# Side-chain changes in a minibinder against UniProt B1L550

The target is the protein with UniProt accession B1L550, or possibly one domain of it.

Target sequence: MRLPEELLERARDIHSEAPSHRIKLDRVGSFGLKVPVEFKGFLLLAEADVWVSLPEGRRGVDLSRQVEAIYELSNPPKDPFSLCREAAISLLEKLNYADSSGVSIRFDAPLQDGESLKYYGVEISSIASDEIINKIRVEILGMTACPCTAELIRAYKSSEIAATHTQRSLGILEVSTKAEHPDPDKLASIIERAMSSPLRTYTKRPDEGGLVIRSLSNARLAEDVVREMIHLFLEEFGHLPEDTHILAAVRSMESVHMHDIYAERSFSLDEIRKEISSH

Starting minibinder: DKVEIRFEGDDPWAFRWALEFMREMAKYYGAEVEYRIEGDRLTIKITGLPERIRRWLAYLAEFLAERFGVEVEYTIEDEE

Folding the sequences together gives this model.
């Protein structure tokens, strides 16, 4: 049901009033919007969040203008990084009472996997104010093999079995920078290379055996997966601004445990370089 | 408050993709979606979308049709 438009003339503009409690808000917005994006030739359905800051003297945000801003820019569909940045700028221009705006876009990125596709998680954001801060988080599953159990089994006398437990592990790289968003495929590659083996969408028995053998041959502690991720990240992206902030993490869903193992390190580029150069 | 989008072409993957895309878009607004597939034709009727979103979706349908190499027509009803 649609209400008559003439009611707008009689109704208070609730949003432009002062609130009873003059408290600023950091994020007021519309979350979970479905938007089309074009990523590396694929047309994807992404999920977007849009928000602005709200000053202490303004009661509410014009939420319909937020939604309109991103939908106007999403047709025709375009790459999610441009959409994210442009929408953040547009929000700040259209909602001039805000001193900052933000847009997040989440999608599953396709990655070629033999004759098939596999997918990894991507979330990007742009926060606009005096400057723009770009953030990207990549999550991809891989395979890890436990080196402690492998060594114990190897040391077992009379054993003909070379074995250890293997499990799925979720690798995470998150980058916050004033530069453009890093390429998510490169971040996903860093995570996969740090693990014992990649996971595949489909394998036949000989290929499955190869993945398991690779994992056993490349057994790594979760701590060392994170260290390897950092090493590989610095090789690929050490050129980013020195105040770029990174989080590298892995969560192992251990096959022989009731609980997960987690390792994480966050740092800025200038911080990690000082740490490495002091050794 | 209706928009009807009609695709025509021999591309069942494009039809499936377009339908799921429009269903997801409609969910945000609590809109009702009806569809019918008859041979090489897909008809999607959506009721309960705001006027700007109905027009936006029609223009997106033109893009989808061009991208998939199928034909599209649409009808937009602006009255309640």
């Amino acid at each position: 049901m649609r209400l008559p438009e003439e009611l707008l003339e009689r109704a208070r503009d609730i949003h432009s009033e002062a609130p009873s409690h003059r408290i600023k808000l950091d994020r007021v917005g519309s979350f979970g919007l479905k938007v089309p994006v074009e990523f590396k030739g694929f047309l994807l359905l992404a999920e977007a969040d849009v928000w602005v800051s709200l000053p202490e003297g303004r009661r509410g945000v014009d939420l319909s203008r937020q939604v309109e801003a991103i939908y106007e820019l999403s047709n025709p569909p375009k790459d999610p990084f441009s959409l994210c940045r442009e929408a953040a700028i547009s929000l700040l221009e259209k909602l001039n009472y805000a001193d900052s705006s933000g847009v997040s876009i989440r999608f599953d990125a396709p990655l070629q996997d033999g004759e098939s596709l596999k997918y990894y998680g991507v979330e990007i954001s742009s926060i606009a104010s005096d400057e723009i801060i770009n953030k990207i988080r990549v999550e991809i599953l891989g395979m890890t093999a436990c080196p402690c159990t492998a060594e114990l089994i190897r040391a077992y006398k009379s054993s003909e079995i070379a074995a250890t437990h293997t499990q799925r592990s979720l690798g995470i790289l998150e980058v916050s920078t004033k530069a453009e968003h890093p390429d998510p495929d490169k971040l996903a590659s860093i995570i996969e290379r740090a693990m014992s083996s990649p996971l595949r969408t489909y394998t036949k028995r000989p290929d499955e055996g190869g993945l398991v053998i690779r994992s056993l041959s490349n057994a790594r502690l979760a701590e060392d997966v994170v260290r390897e991720m950092i090493h590989l990240f610095l090789e690929e992206f050490g050129h980013l601004p020195e105040d770029t902030h990174i989080l590298a993490a892995v969560r192992s869903m251990e096959s022989v445990h009731m609980h997960d193992i987690y390792a994480e390190r966050s740092f800025s580029l200038d911080e990690i370089r000082k740490e490495i150069s002091s050794h | 408050d209706k928009v009807e989008i009609r695709f025509e072409g021999d591309d069942p993957w494009a039809f499936r993709w377009a339908l799921e895309f429009m269903r997801e878009m409609a969910k945000y607004y609590g809109a009702e979606v009806e569809y019918r597939i008859e041979g090489d034709r897909l008809t999607i009727k959506i009721t309960g979308l705001p006027e700007r979103i109905r027009r936006w979706l029609a223009y997106l349908a033109e893009f989808l049709a061009e991208r998939f190499g199928v034909e599209v027509e649409y009808t937009i009803e602006d009255e309640e």

No experiment stands behind these structures or binding outcomes; all are computed predictions.

## Step 1: Thr47Glu + Glu62Arg + Phe63Tyr

The binder changes at Thr47 in strand 3 and at Glu62 and Phe63 in helix 2. The starting design, the first reference, has no reliable placement on the target, so these residues have no assignable partners.

Computed binding stays equally poor. The variant also fails to settle on the target, and the changes are dropped.

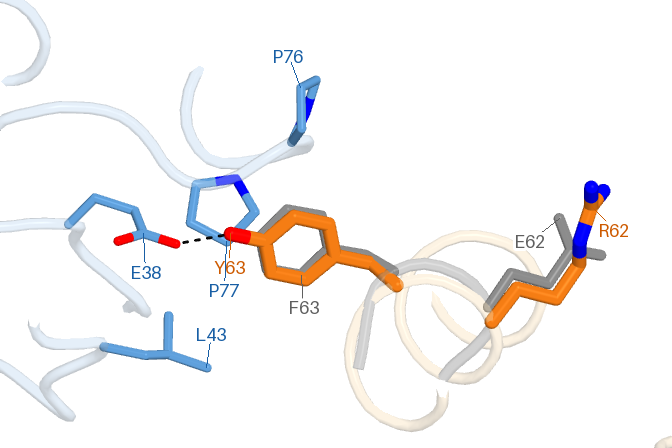
Phe63Tyr and Glu62Arg, with old side chains in gray, new ones in orange, and target Glu38, Leu43, Pro76 and Pro77 in blue. The close-ups each come from a single predicted structure, whose polar contacts are dashed; only those that persist from model to model count as bonds in the text.

## Step 2: Asp1Ser

Serine replaces Asp1, which opens strand 1 of the binder and likewise has no defined contacts.

The change is predicted to be neutral. Removing this charge leaves the binding mode unresolved, and the starting design remains the reference.

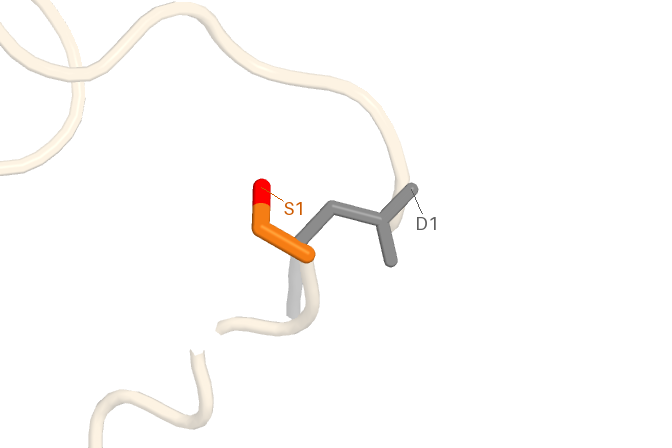
Asp1Ser, with the old binder superimposed on the new pose and no target residue near enough to draw.

## Step 3: Asp1Ser + Tyr59Arg + Phe63Tyr

Two earlier changes return alongside arginine in place of Tyr59 in the binder's helix 2. None of the old residues has an established partner.

Computed binding goes up sharply, and this design becomes the reference. Arg59 lies against target Asn75 and hydrogen-bonds to its backbone. Tyr63 rests on target Pro76 and Pro77 and hydrogen-bonds to target Glu38, while Ser1 makes no lasting contact. Tyrosine plausibly suits this site because its ring can cover prolines while its hydroxyl reaches a carboxylate. Yet Phe63Tyr does not rescue step 1, and Tyr59Arg is untested alone, so the credit belongs to the combination.

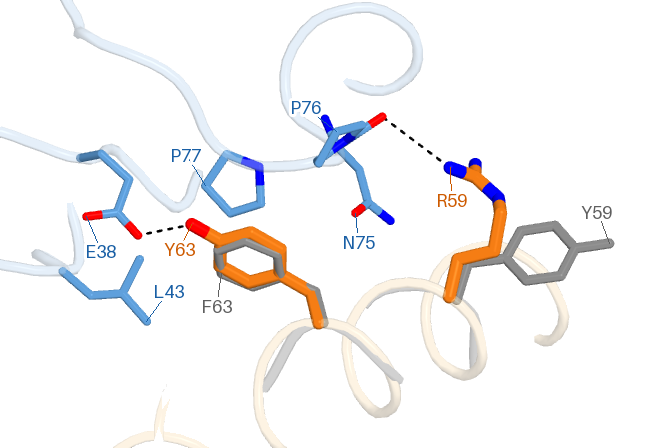
Phe63Tyr and Tyr59Arg with target Glu38, Leu43, Asn75, Pro76 and Pro77.

## Step 4: Val70Ile

Val70, a binder loop residue without a regular partner on the target, becomes the slightly larger isoleucine.

Predicted affinity hardly moves. Ile70 does not engage the target either, which probably explains the result, and valine stays.

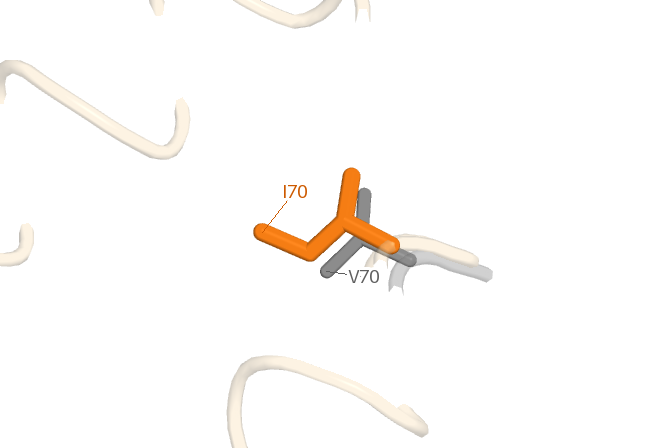
Val70Ile, with no target residue close enough to show.

## Step 5: Thr47Glu + Leu60Phe + Thr75Arg

The binder's Leu60, in helix 2, touches target Pro77. Its Thr47 and Thr75, in strands 3 and 4, make no persistent target contact.

The set is predicted to be neutral and is not kept. The strand positions remain unengaged, while Phe60 extends to target Pro36 and Asn75 as well as Pro77. Binder Tyr29 and Tyr63 pick up target Tyr71 and Leu43, respectively, but binder Trp17 loses target Pro36 and binder Phe21 loses target Lys34. The larger ring seems to redistribute packing without a net gain.

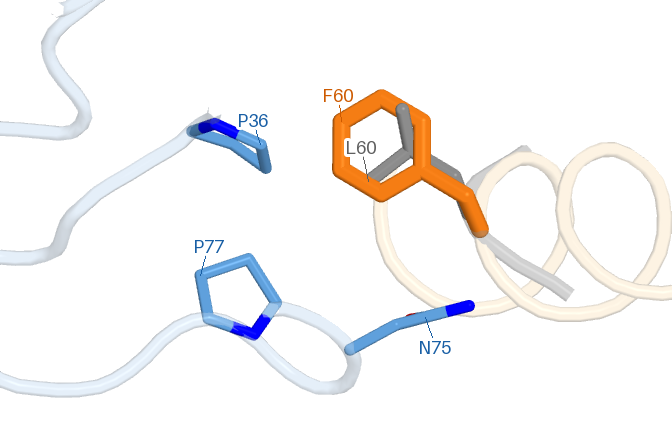
Leu60Phe with target Pro36, Asn75 and Pro77.

## Step 6: Glu38Asp + Leu60Phe

The binder's own Glu38, in strand 2 and outside the interface, is shortened to aspartate. Leu60, beside target Pro77, again becomes phenylalanine.

Computed binding is about the same, and the reference stands. Asp38 finds no partner, and Phe60 meets target Pro36 and Pro77. The surrounding gains and losses repeat those of step 5, pointing to the shared phenylalanine as their cause.

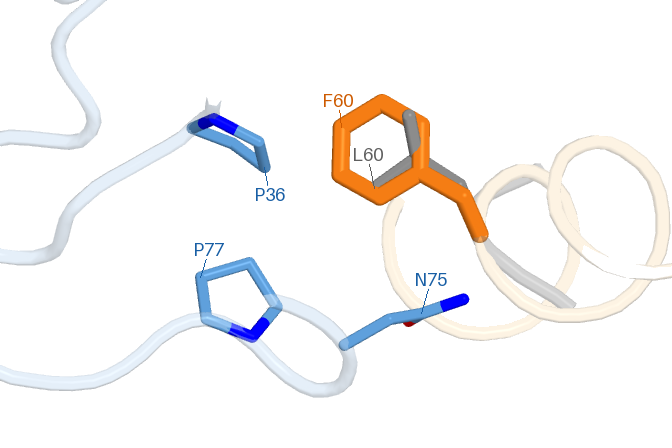
Leu60Phe beside target Pro36, Asn75 and Pro77.

## Step 7: Trp56Met

Methionine replaces Trp56 in the binder's helix 2. The tryptophan nestles among target Pro36, Tyr71 and Asn75, hydrogen-bonds to the backbone of Tyr71, and uses its own backbone to bond with Asn75.

This change is expected to reduce affinity greatly, and Trp56 is retained. The variant can no longer be placed reliably on the target. Methionine is hydrophobic but has neither the broad face nor the NH donor of an indole, which suggests that tryptophan anchors the interface through its shape, its hydrogen bonding or both.

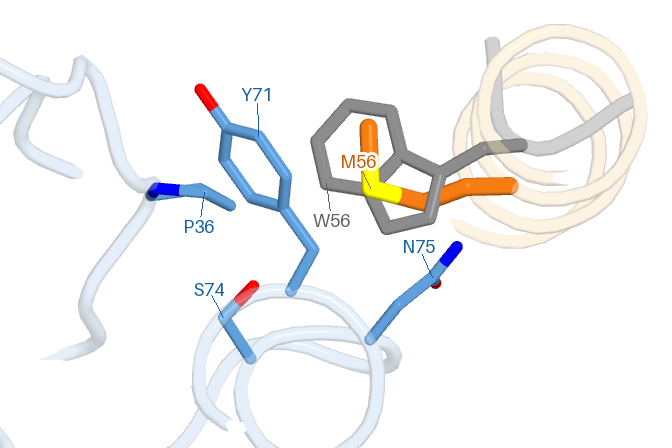
Trp56Met with target Pro36, Tyr71, Ser74 and Asn75.

## Step 8: Lys27Gln + Glu79Lys

The binder loses a positive charge at Lys27 in helix 1 and reverses a negative one at Glu79 in its terminal loop. Neither residue touches the target consistently.

The pair is predicted to improve binding slightly and enters the reference. The new side chains also stay out of the interface, although binder Tyr28 now meets target Gly32. The contacts offer no clear explanation, and neither change can be singled out.

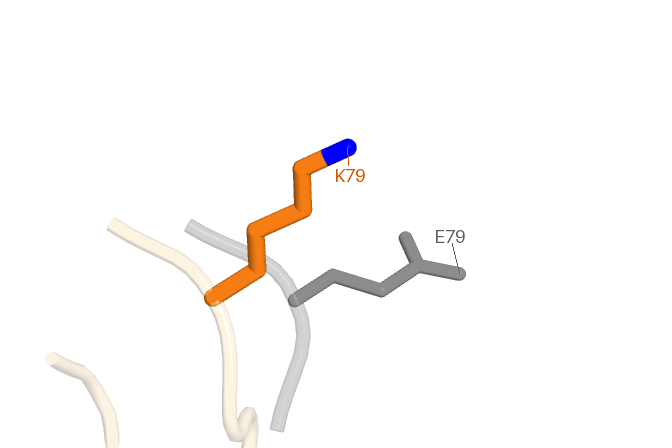
Glu79Lys, with no target residue within drawing distance.

## Step 9: Glu24Tyr

Glu24, in the binder's helix 1, lies along target Lys34 and forms a salt bridge with it. Tyrosine takes its place.

No appreciable shift in affinity is expected, and the change is set aside. Tyr24 still leans on target Lys34, and hydrogen-bonds to its backbone and to target Tyr71. Among other shifts, binder Arg52 gains a salt bridge with target Glu72, binder Tyr28 moves from target Gly32 to Val67, and binder Phe21 leaves target Lys34 and Val35. The gains appear roughly to offset the losses.

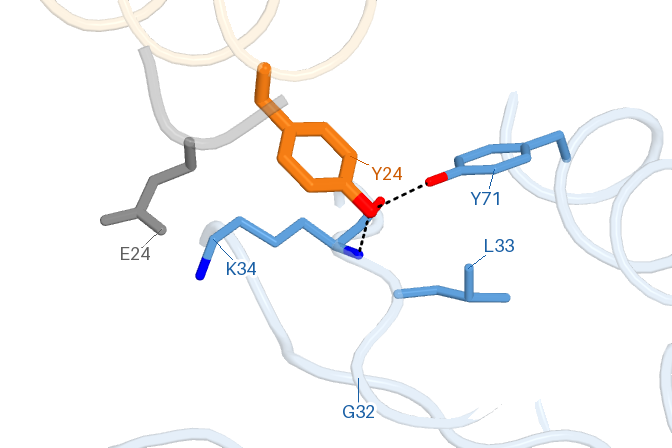
Glu24Tyr with target Gly32, Leu33, Lys34 and Tyr71.

## Step 10: Trp17Ile

Isoleucine replaces the binder's Trp17, a helix 1 residue that covers target Pro36, Leu43 and Leu44 and hydrogen-bonds to the Leu43 backbone.

Computed binding goes down, so the tryptophan stays. Ile17 only grazes target Leu43. Binder Phe21 shifts from target Lys34 and Val35 to Leu43 and Leu44, and binder Glu20 loses target Leu45. A short, branched side chain probably cannot span this hydrophobic strand surface, and it has no donor to offer the backbone.

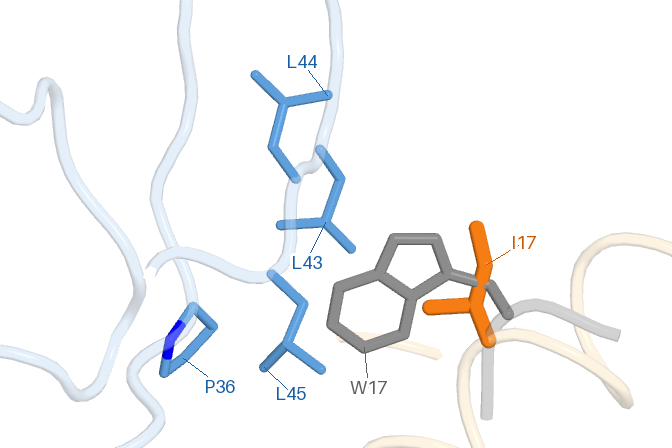
Trp17Ile with target Pro36, Leu43, Leu44 and Leu45.

## Step 11: Asp40Asn + Leu60Phe

Asp40, in a binder loop with no lasting target contact, becomes asparagine, while Leu60, against target Pro77, becomes phenylalanine.

The predicted effect is neutral, and neither change is carried forward. Asn40 remains unengaged, and Phe60 touches target Pro36 and Pro77. Binder Trp17 again gives up target Pro36, in an exchange of contacts much like that of steps 5 and 6, apparently with the same even balance.

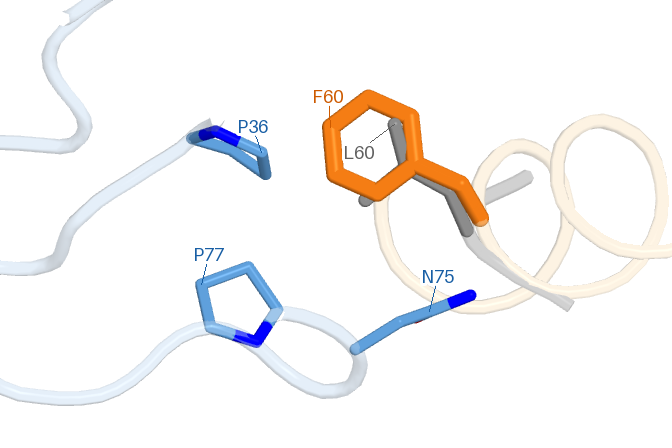
Leu60Phe shown with Pro36, Asn75 and Pro77 of the target.

## Step 12: Met25Ala + Gln27Lys + Tyr63Phe

In the binder's helix 1, Met25 rests against target Tyr71 and Gln27 has no regular partner. In helix 2, Tyr63 bonds to target Glu38 and covers target Pro76 and Pro77. The first is cut to alanine and the others revert to their starting identities.

The combination is predicted to be strongly deleterious and is discarded. No dependable binding mode survives. Lys27 is compatible with the complex of step 3, so the likelier causes are the lost methionine packing, the missing tyrosine hydroxyl or both.

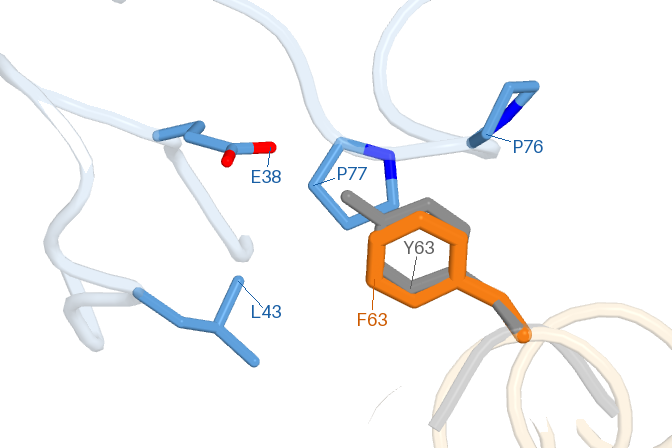
Tyr63Phe with target Glu38, Leu43, Pro76 and Pro77.

## Step 13: Trp13Tyr + Leu60Phe

Trp13, in the binder's helix 1, only brushes target Leu43. It becomes tyrosine, and Leu60, next to target Pro77, becomes phenylalanine.

Computed binding holds about level, leaving the reference unchanged. Tyr13 is just as peripheral, and Phe60 reaches target Pro36, Asn75 and Pro77. Gains such as binder Arg59 bonding to the target's Asn75 backbone may be cancelled by losses, which include the salt bridge from binder Glu24 to target Lys34.

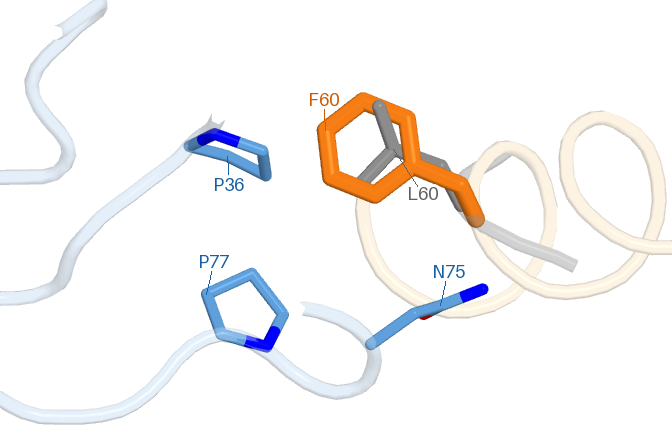
Leu60Phe alongside target Pro36, Asn75 and Pro77.

## Step 14: Trp13Tyr + Glu24Tyr + Leu60Phe

The changes of steps 9 and 13 are combined. In the reference, binder Trp13 skims target Leu43, binder Glu24 pairs with target Lys34, and binder Leu60 touches target Pro77.

Together they are expected to enhance affinity, and the design becomes the reference. Tyr24 lies on target Lys34 and hydrogen-bonds to its backbone and to target Tyr71. Phe60 spans target Pro36, Asn75 and Pro77, while Tyr13 remains marginal. This time binder Trp17 keeps target Pro36, although binder Phe21 loses target Lys34 and Val35. Since both component sets are predicted to be neutral, the changes may cooperate, perhaps by seating Phe60 without displacing Trp17.

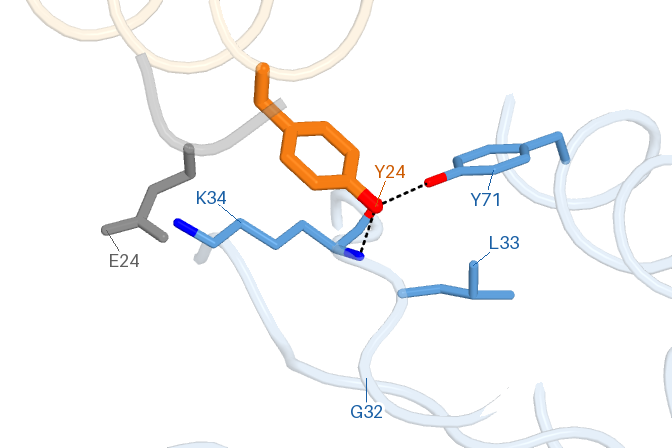
Glu24Tyr beside target Gly32, Leu33, Lys34 and Tyr71.

## The resulting design

The best design overall is that of step 14: SKVEIRFEGDDPYAFRWALEFMRYMAQYYGAEVEYRIEGDRLTIKITGLPERIRRWLARFAEYLAERFGVEVEYTIEDKE

It carries Asp1Ser + Trp13Tyr + Glu24Tyr + Lys27Gln + Tyr59Arg + Leu60Phe + Phe63Tyr + Glu79Lys. Its predicted binding is far better than that of the start, with moderate confidence in the modelled interface.

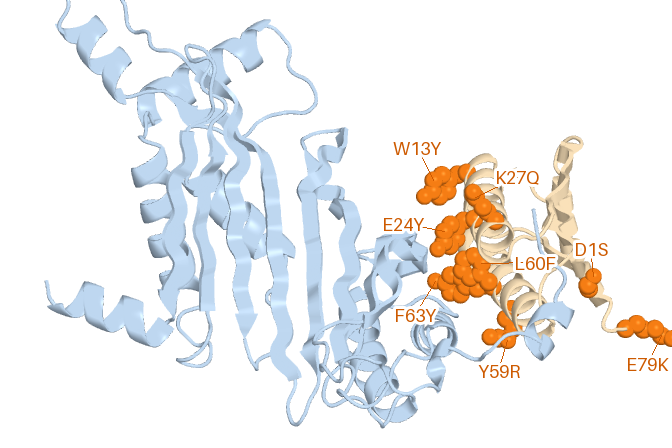
The whole final complex, with the target in pale blue, the binder in pale orange and side chains that differ from the start as orange spheres.

## What this target wants from a binder

The predictions favor two helices presenting aromatic side chains that both pack and hydrogen-bond. The clearest cases are binder Trp56, against target Tyr71 and Asn75, and binder Trp17, across target Pro36 and Leu43 to Leu45. Binder Tyr63, between target Glu38 and the Pro76–Pro77 loop, and binder Met25, on target Tyr71, also appear worth keeping, although their evidence comes from grouped changes. Binder Arg59 arrives with the large predicted gain but has no persistent contact in the final model.

Tyrosine at binder position 24 and phenylalanine at 60 are favored only in combination, in a design that also carries Tyr13. Binder Arg52 and Arg67 complement target Glu68 and Glu38 with salt bridges, though neither is tested by substitution.

The predictions argue against replacing the anchoring tryptophans with smaller, nonaromatic residues, and against trimming Met25 while removing the Tyr63 hydroxyl. Changes confined to positions outside the interface are expected to bring slight gains at most.